The starting design is a nanobody that sits where a helix meets a strand on the ribosomal processing cysteine protease Prp from unclassified Candidatus Riflebacteria.

Target: MIQVDFTDDGNAVCLRVTGHSCLADKGSDIVCSAVSALIQTFAGGVESELQAALSGHLDSGDCNIRVQVDESHKQALRAIFKVFKFGFRKIASSYPEQVKLN

Starting nanobody: QVQLVESGGGLVQAGGSLRLSCAASGISISYYDMAWYRQDPGKQRALVARIDPADSTDYDDSVKGRFTISRDNAKNTVHLQMNSLKPEDTAVYYCNAARFITKQEYWGQGTQVTVSS

Predicted complex (target, then binder):
Amino acid sequence: MIQVDFTDDGNAVCLRVTGHSCLADKGSDIVCSAVSALIQTFAGGVESELQAALSGHLDSGDCNIRVQVDESHKQALRAIFKVFKFGFRKIASSYPEQVKLN
Amino acid sequence: QVQLVESGGGLVQAGGSLRLSCAASGISISYYDMAWYRQDPGKQRALVARIDPADSTDYDDSVKGRFTISRDNAKNTVHLQMNSLKPEDTAVYYCNAARFITKQEYWGQGTQVTVSS
Repeated sequence: MIQVDFTDDGNAVCLRVTGHSCLADKGSDIVCSAVSALIQTFAGGVESELQAALSGHLDSGDCNIRVQVDESHKQALRAIFKVFKFGFRKIASSYPEQVKLN
Repeated sequence: QVQLVESGGGLVQAGGSLRLSCAASGISISYYDMAWYRQDPGKQRALVARIDPADSTDYDDSVKGRFTISRDNAKNTVHLQMNSLKPEDTAVYYCNAARFITKQEYWGQGTQVTVSS
């Protein structure tokens, strides 16, 4: 079962995904592919568009990243966080036997 | 324009110490994975040490316990403290800055470190 923890504490946004390859592009598992697309789009998007500082790791089966931005980008990061949390919630509701959003 | 400028290289006797510095301009190092690489002639650059925006560090096994990477975000500099130097540490050392996801990279010009027996 894929576990998704996705939080915003005001100082940082943290994304942890376990039970999934964050670098996987297997193509045979549509749920893994959907989760991977959200991870990469979120992380790459905030890095590119908000100049976010990222730390942690993106390994096969364990993704754990921490995202921080300048004060000038915090409202934008919060909005992007909400959009992607909706995305994870929708996958979890569509595939409850495979994905859990905590 | 992004520039990384290394300094602190030179000739040192085995067992000695050197401190390399990398001054960055055009970027804030606080957003980048910063690293030191070294290169022997005819070989690819090899990772020596890296430090991420959260100050988590990784080292090549051959330098663990002898080398320490650090950074000063206020001065926009990265350092490599090299202790207990060996002739095998002789190489050109390069400063590197890279983005975590997009992998955009910048490289310094390199500084020569020579360790005599």

Numbering runs sequentially along each chain, without an antibody scheme. The binder's CDR3 lies between the target's helix around E47 and its strand around L54. CDR2 rests against that strand, while CDR1 reaches target A53 and D70. All structures and outcomes here come from comparing computer predictions, and none has been measured.

## Methionine at 100

In CDR3, F100 touches target L54, G56, H57, L58 and I65, and its backbone hydrogen-bonds to target E47. What does F100M do?

The variant is predicted to bind better and becomes the parent, the design that subsequent mutations build on. M100 keeps the backbone bond and lies against target L54 and S55, although binder R99 loses a bond to the target's E47 backbone. A flexible hydrophobic chain may fit this strand more comfortably than a rigid ring.

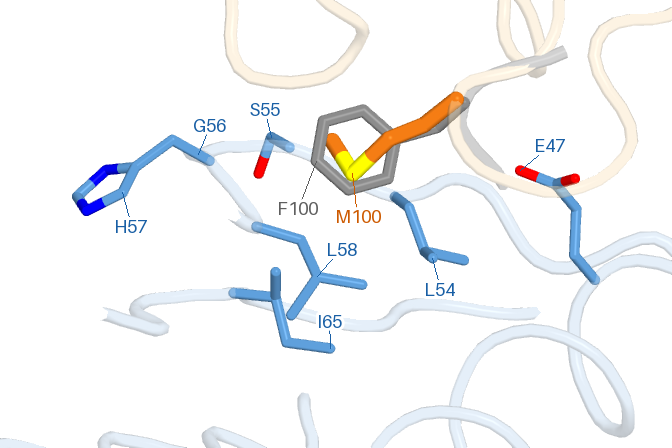
F100M near target E47, L54 and S55, with the old side chain gray, the new one orange and target residues blue. These views use one predicted model apiece and draw its polar contacts as dashes; the text goes by what most predictions agree on, which may be fewer bonds.

## Positions 100 and 101

Binder I101 nestles against target A43, G44, E47 and L54, beside M100. How does I101R fare together with M100F?

It scores far below the parent, with no reliable binding mode. A long, charged arginine probably suits this largely nonpolar patch poorly, but the mutations are not separated here.

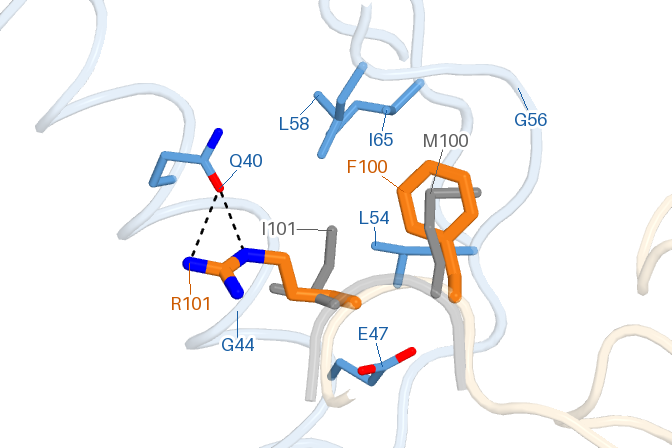
M100F and I101R near target G44, E47, L54 and L58.

## Three changes across two loops

In CDR1, S30 grazes target A53 and Y31 hydrogen-bonds to target D70. In CDR3, R99 leans on target E47 and bonds to Q51 and the A52 backbone. What follows from S30K, Y31E and R99K?

Predicted affinity is higher, and all three are carried forward. K30 forms a salt bridge with target D70, E31 rests against target Q51, and K99 retains only the E47 contact. The new charge pair is a plausible contributor, though the gain belongs to the set.

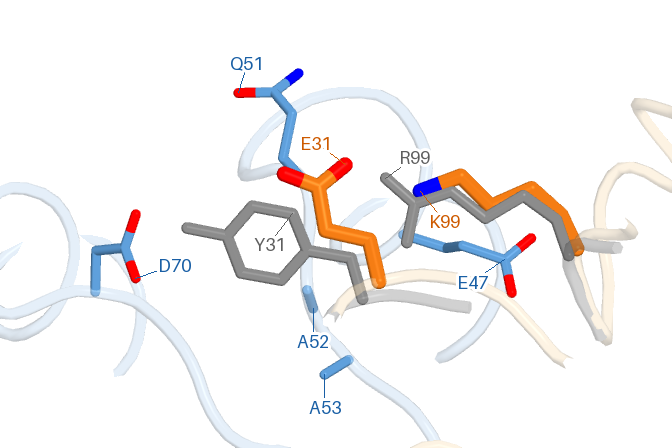
Y31E and R99K near target E47, Q51, A52 and D70.

## Positions 101 and 102

The backbones of binder I101 and T102 both hydrogen-bond to target E47, as does the T102 side chain. What happens with I101P and T102H?

The pair is predicted to be strongly deleterious, and the model cannot place the binder with confidence. Proline lacks a backbone amide hydrogen and histidine lacks threonine's hydroxyl, so either could disrupt this network.

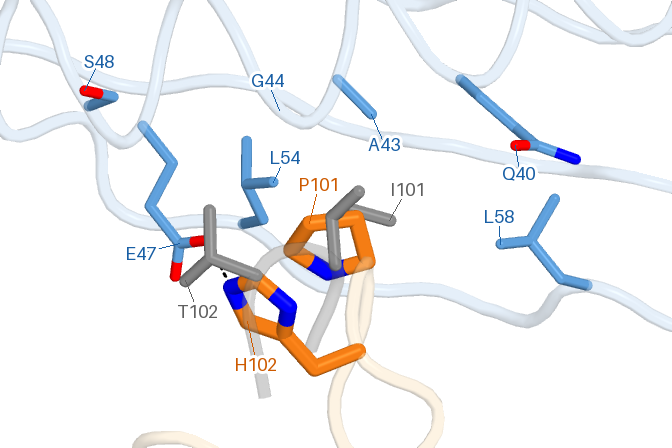
I101P and T102H near target A43, G44, E47 and L54.

## Histidine at 102

What if I101 stays and only T102H is made, replacing the hydroxyl that bonds to target E47?

Predicted affinity is again much lower, with no dependable pose. Histidine alone suffices for a large loss, leaving proline's effect unknown. The ring may be unable to reproduce threonine's short-range bond in the space available.

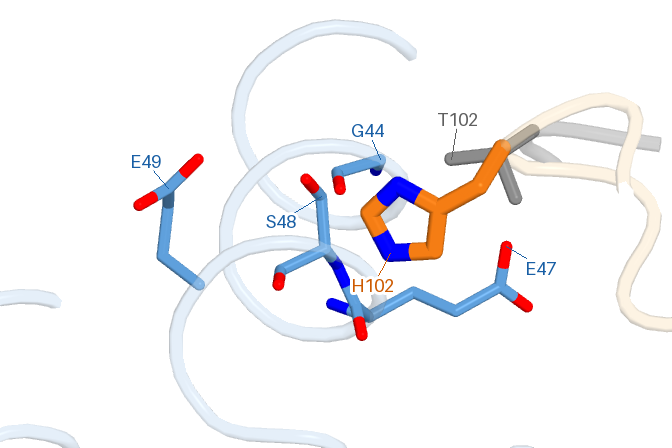
T102H overlaid on the parent's pose, near target G44, E47 and S48.

## Phenylalanine at 31

Binder E31 rests against target Q51. How does E31F compare?

It scores below the parent. F31 touches both Q51 and A53 of the target, so the contacts do not explain the loss. This loop edge may simply favor a polar side chain.

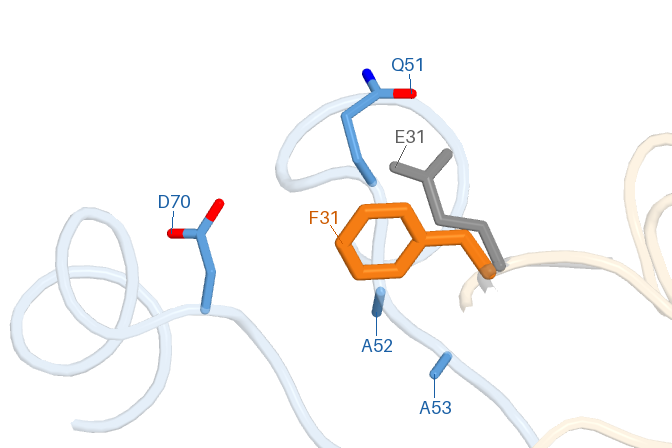
E31F near target Q51, A53 and D70.

## Two aspartates

Binder D33 in CDR1 only brushes target L54, and binder D55 in CDR2 makes no lasting contact. What do D33I and D55L do?

Together they are expected to help, and this variant becomes the parent. Neither new side chain gains contacts, but their CDR2 neighbors do: D52 bonds to the target's G56 backbone, P53 meets target S55, and the A54 backbone bonds to that serine. The effect seems indirect, perhaps a reseating of CDR2 once the charges are gone.

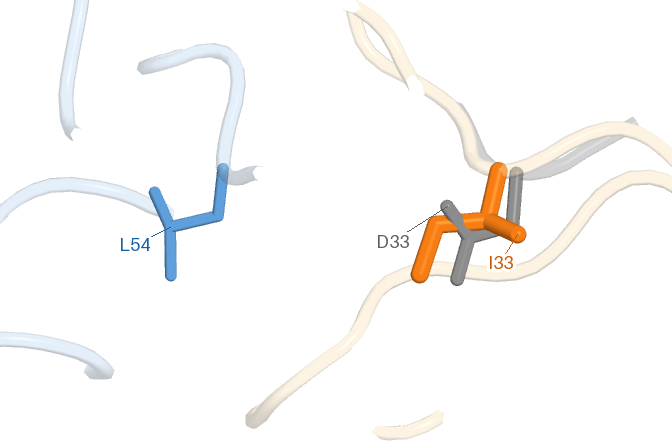
D33I beside target L54.

## Glutamate at 99

Binder K99 lies against target E47. What is the effect of K99E?

The variant is predicted to bind far worse, and its placement becomes uncertain. Putting a negative charge beside the glutamate that CDR3 grips probably causes repulsion, which lysine and the original arginine avoid.

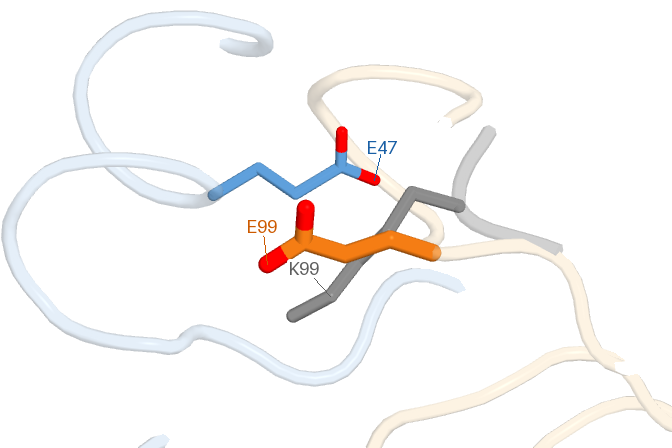
K99E overlaid on the parent's pose, beside target E47.

## Leucine at 101

Binder I101 fits against target A43, G44, E47 and L54. How does its isomer do in I101L?

It scores far below the parent and yields no trustworthy pose. Hydrophobicity alone appears insufficient. Isoleucine branches at the beta carbon and leucine one carbon farther out, which may alter the fit against the helix or the shape of the loop.

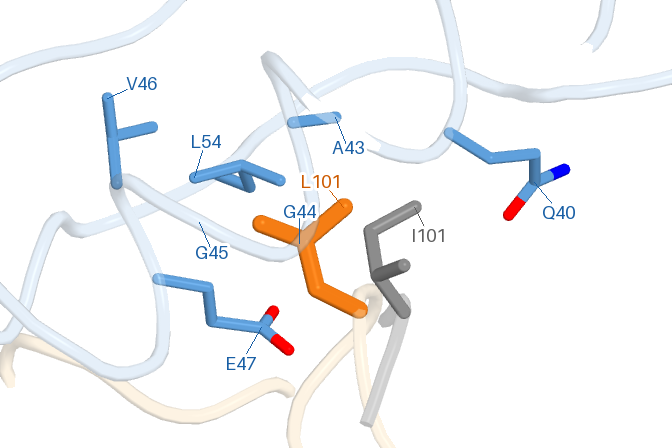
I101L overlaid on the parent's pose, near target A43, G44, E47 and L54.

## Histidine at 30

Binder K30 forms a salt bridge with target D70. What does K30H change?

The mutation is predicted to be neutral, and the parent keeps lysine. H30 hydrogen-bonds to D70, while binder E31 now sits close to that like-charged residue. A hydrogen bond can apparently stand in for the salt bridge.

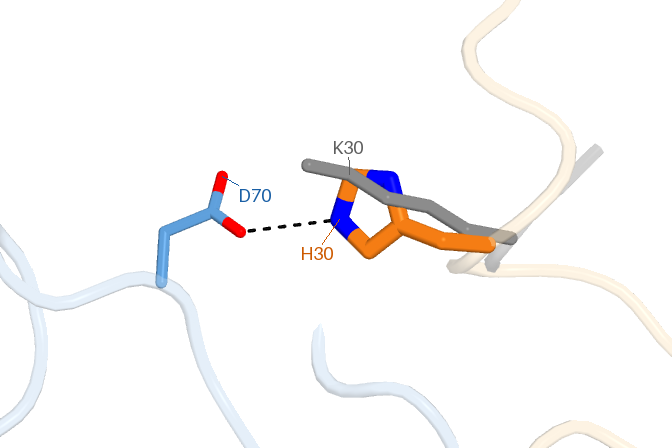
K30H beside target D70.

## Positions 52 and 99

Binder D52 touches target S55 and bonds to the G56 backbone, while binder K99 contacts target E47. How do D52P and K99R fare?

They are expected to hurt greatly, and no convincing pose emerges. Earlier designs accommodated R99, so suspicion falls on proline, which cannot make that side-chain bond and may bend CDR2. It is not tested alone, however.

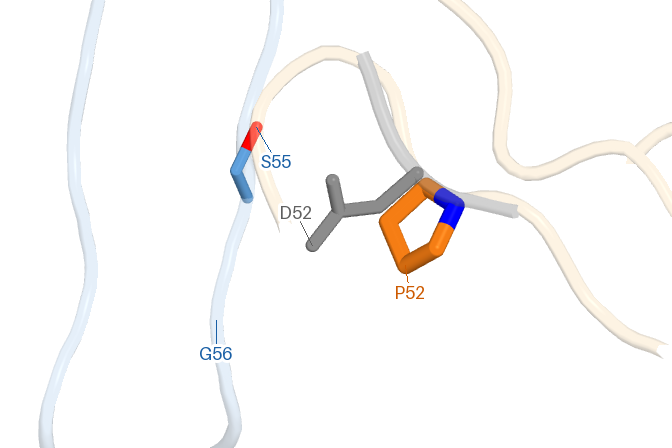
D52P overlaid on the parent's pose, near target S55 and G56.

## Lysine at 102

Binder T102 holds target E47 through both backbone and side chain. What happens with the positively charged T102K?

Predicted affinity is lower. The backbone bond survives, and binder M100 and I101 gain contact with target L58, but the side-chain bond disappears and no salt bridge replaces it. As with histidine, a well-placed small hydroxyl seems hard to substitute.

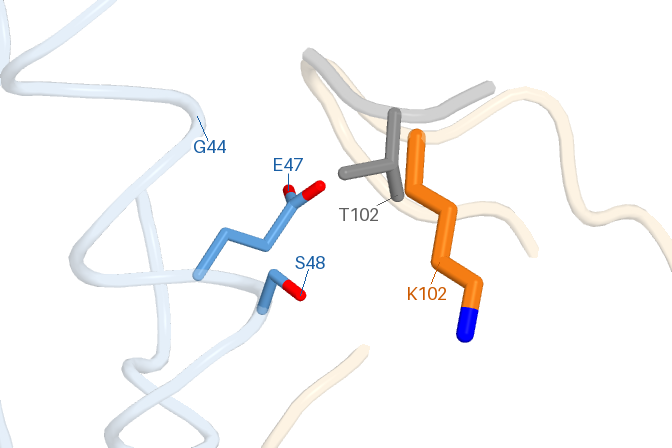
T102K near target G44, E47 and S48.

## Phenylalanine at 100

Binder M100 now touches target L54, S55, G56 and I65. What does M100F do in this setting?

The variant is predicted to bind worse. The ring reaches target H57 and L58 but leaves S55. Binder P53 also loses target S55, and I101 loses its side-chain contact with target E47. The ring's extra reach may come at its neighbors' expense.

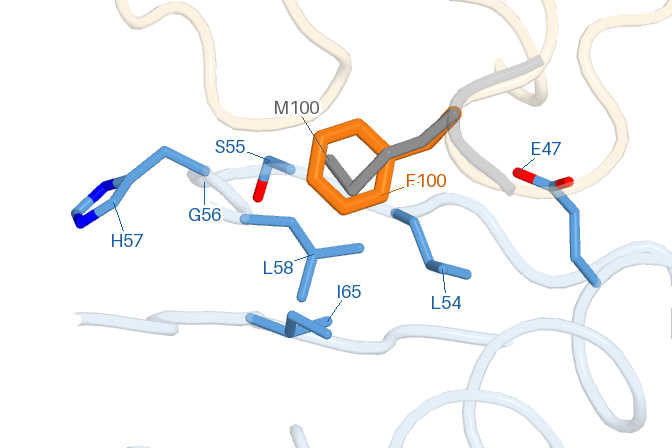
M100F near target L54, S55, H57, L58 and I65.

## Positions 52, 100 and 102

Binder D52 and M100 engage the target's strand, and T102 bonds to target E47. What comes of combining D52Q, M100R and T102K?

The combination scores far below the parent. The binder adopts a different pose, in which none of the new residues holds a consistent contact. T102K is already unfavorable alone, and arginine on a hydrophobic patch may add to the damage.

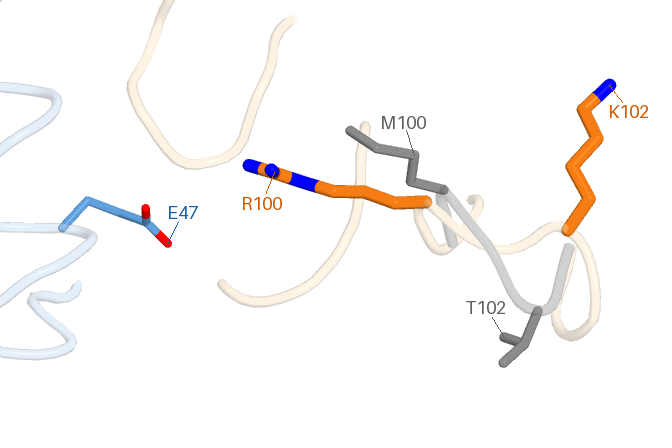
M100R and T102K near target E47, with the parent overlaid on the new pose.

## Glutamate at 52, valine at 101

Binder D52 bonds to the target's G56 backbone, and I101 spans from the target's helix to L54. How do D52E and I101V compare?

The variant scores level with the parent, which is retained. E52 preserves aspartate's contacts, and V101 keeps the helix contacts while losing target L54. Valine shares isoleucine's beta branch, which may explain why it is tolerated here when leucine is not.

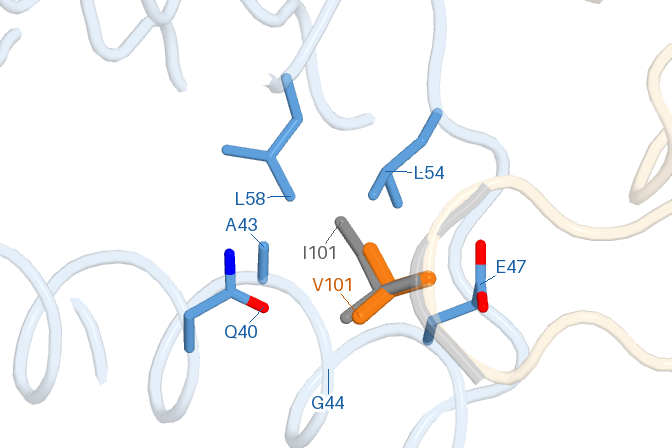
I101V near target A43, G44, E47 and L54.

## Aromatics at 31 and 100

Binder E31 touches target Q51, and M100 lies along the target's strand. What is the result of E31Y with M100F?

This pair is predicted to be deleterious. Y31 keeps the Q51 contact and bonds to target D70, while F100 again trades target S55 for H57 and L58. M100F alone is also unfavorable, so tyrosine evidently does not rescue it.

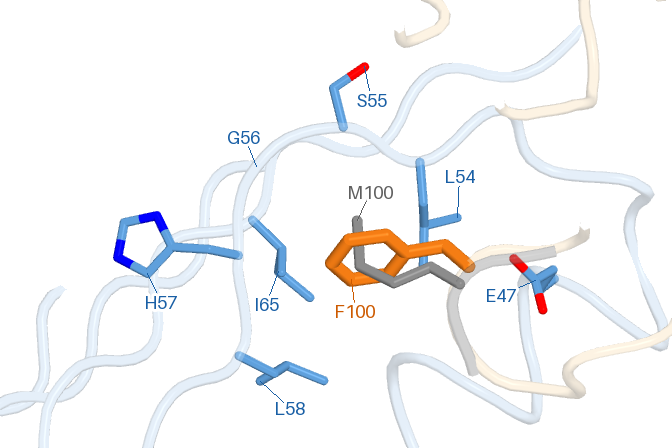
M100F near target L54, S55, H57, L58 and I65.

## Positions 30, 31 and 100

Binder K30 pairs with target D70, E31 meets target Q51, and M100 covers target L54. What if K30S joins E31Y and M100F?

Predicted affinity is far lower than the parent's. S30 only skims target A53, Y31 touches A53 and bonds to D70, and target I65 and S55 lose binder F100 and P53, respectively. Only K30S distinguishes this from the previous variant, so the steeper drop suggests that position 30's link to D70 matters.

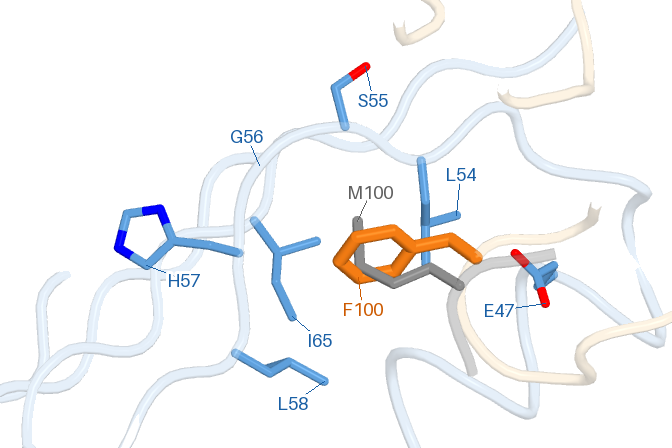
M100F near target L54, G56, H57 and L58.

## What the predictions favor

The best design carries S30K, Y31E, D33I, D55L, R99K and F100M. It is predicted to bind far better than the start, with a confidently modelled interface.

Final nanobody: QVQLVESGGGLVQAGGSLRLSCAASGISIKEYIMAWYRQDPGKQRALVARIDPALSTDYDDSVKGRFTISRDNAKNTVHLQMNSLKPEDTAVYYCNAAKMITKQEYWGQGTQVTVSS

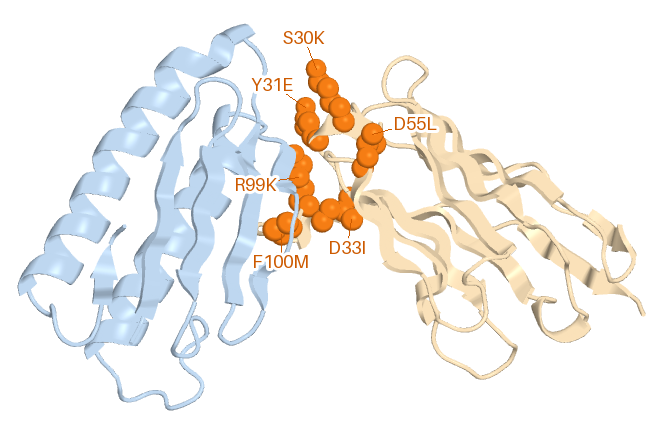
The final complex, with the target pale blue, the binder pale orange and side chains that differ from the start as orange spheres.

The predictions favor a CDR3 whose backbone at 100 to 102 hydrogen-bonds to target E47. They favor a positive residue at 99, methionine at 100 against the strand, a beta-branched hydrophobic residue at 101 against the helix, and threonine at 102.

Around that core, binder position 30 does well with lysine or histidine facing target D70, and 31 with glutamate beside target Q51. An acidic residue at 52 reaches the target's G56 backbone, and hydrophobic residues at 33 and 55 help as a pair, probably indirectly.

The predictions argue against glutamate at 99, phenylalanine at 31 or 100, leucine at 101, and histidine or lysine at 102. Proline at 52 or 101 and arginine at 100 or 101 are also suspect, though they appear only in combinations.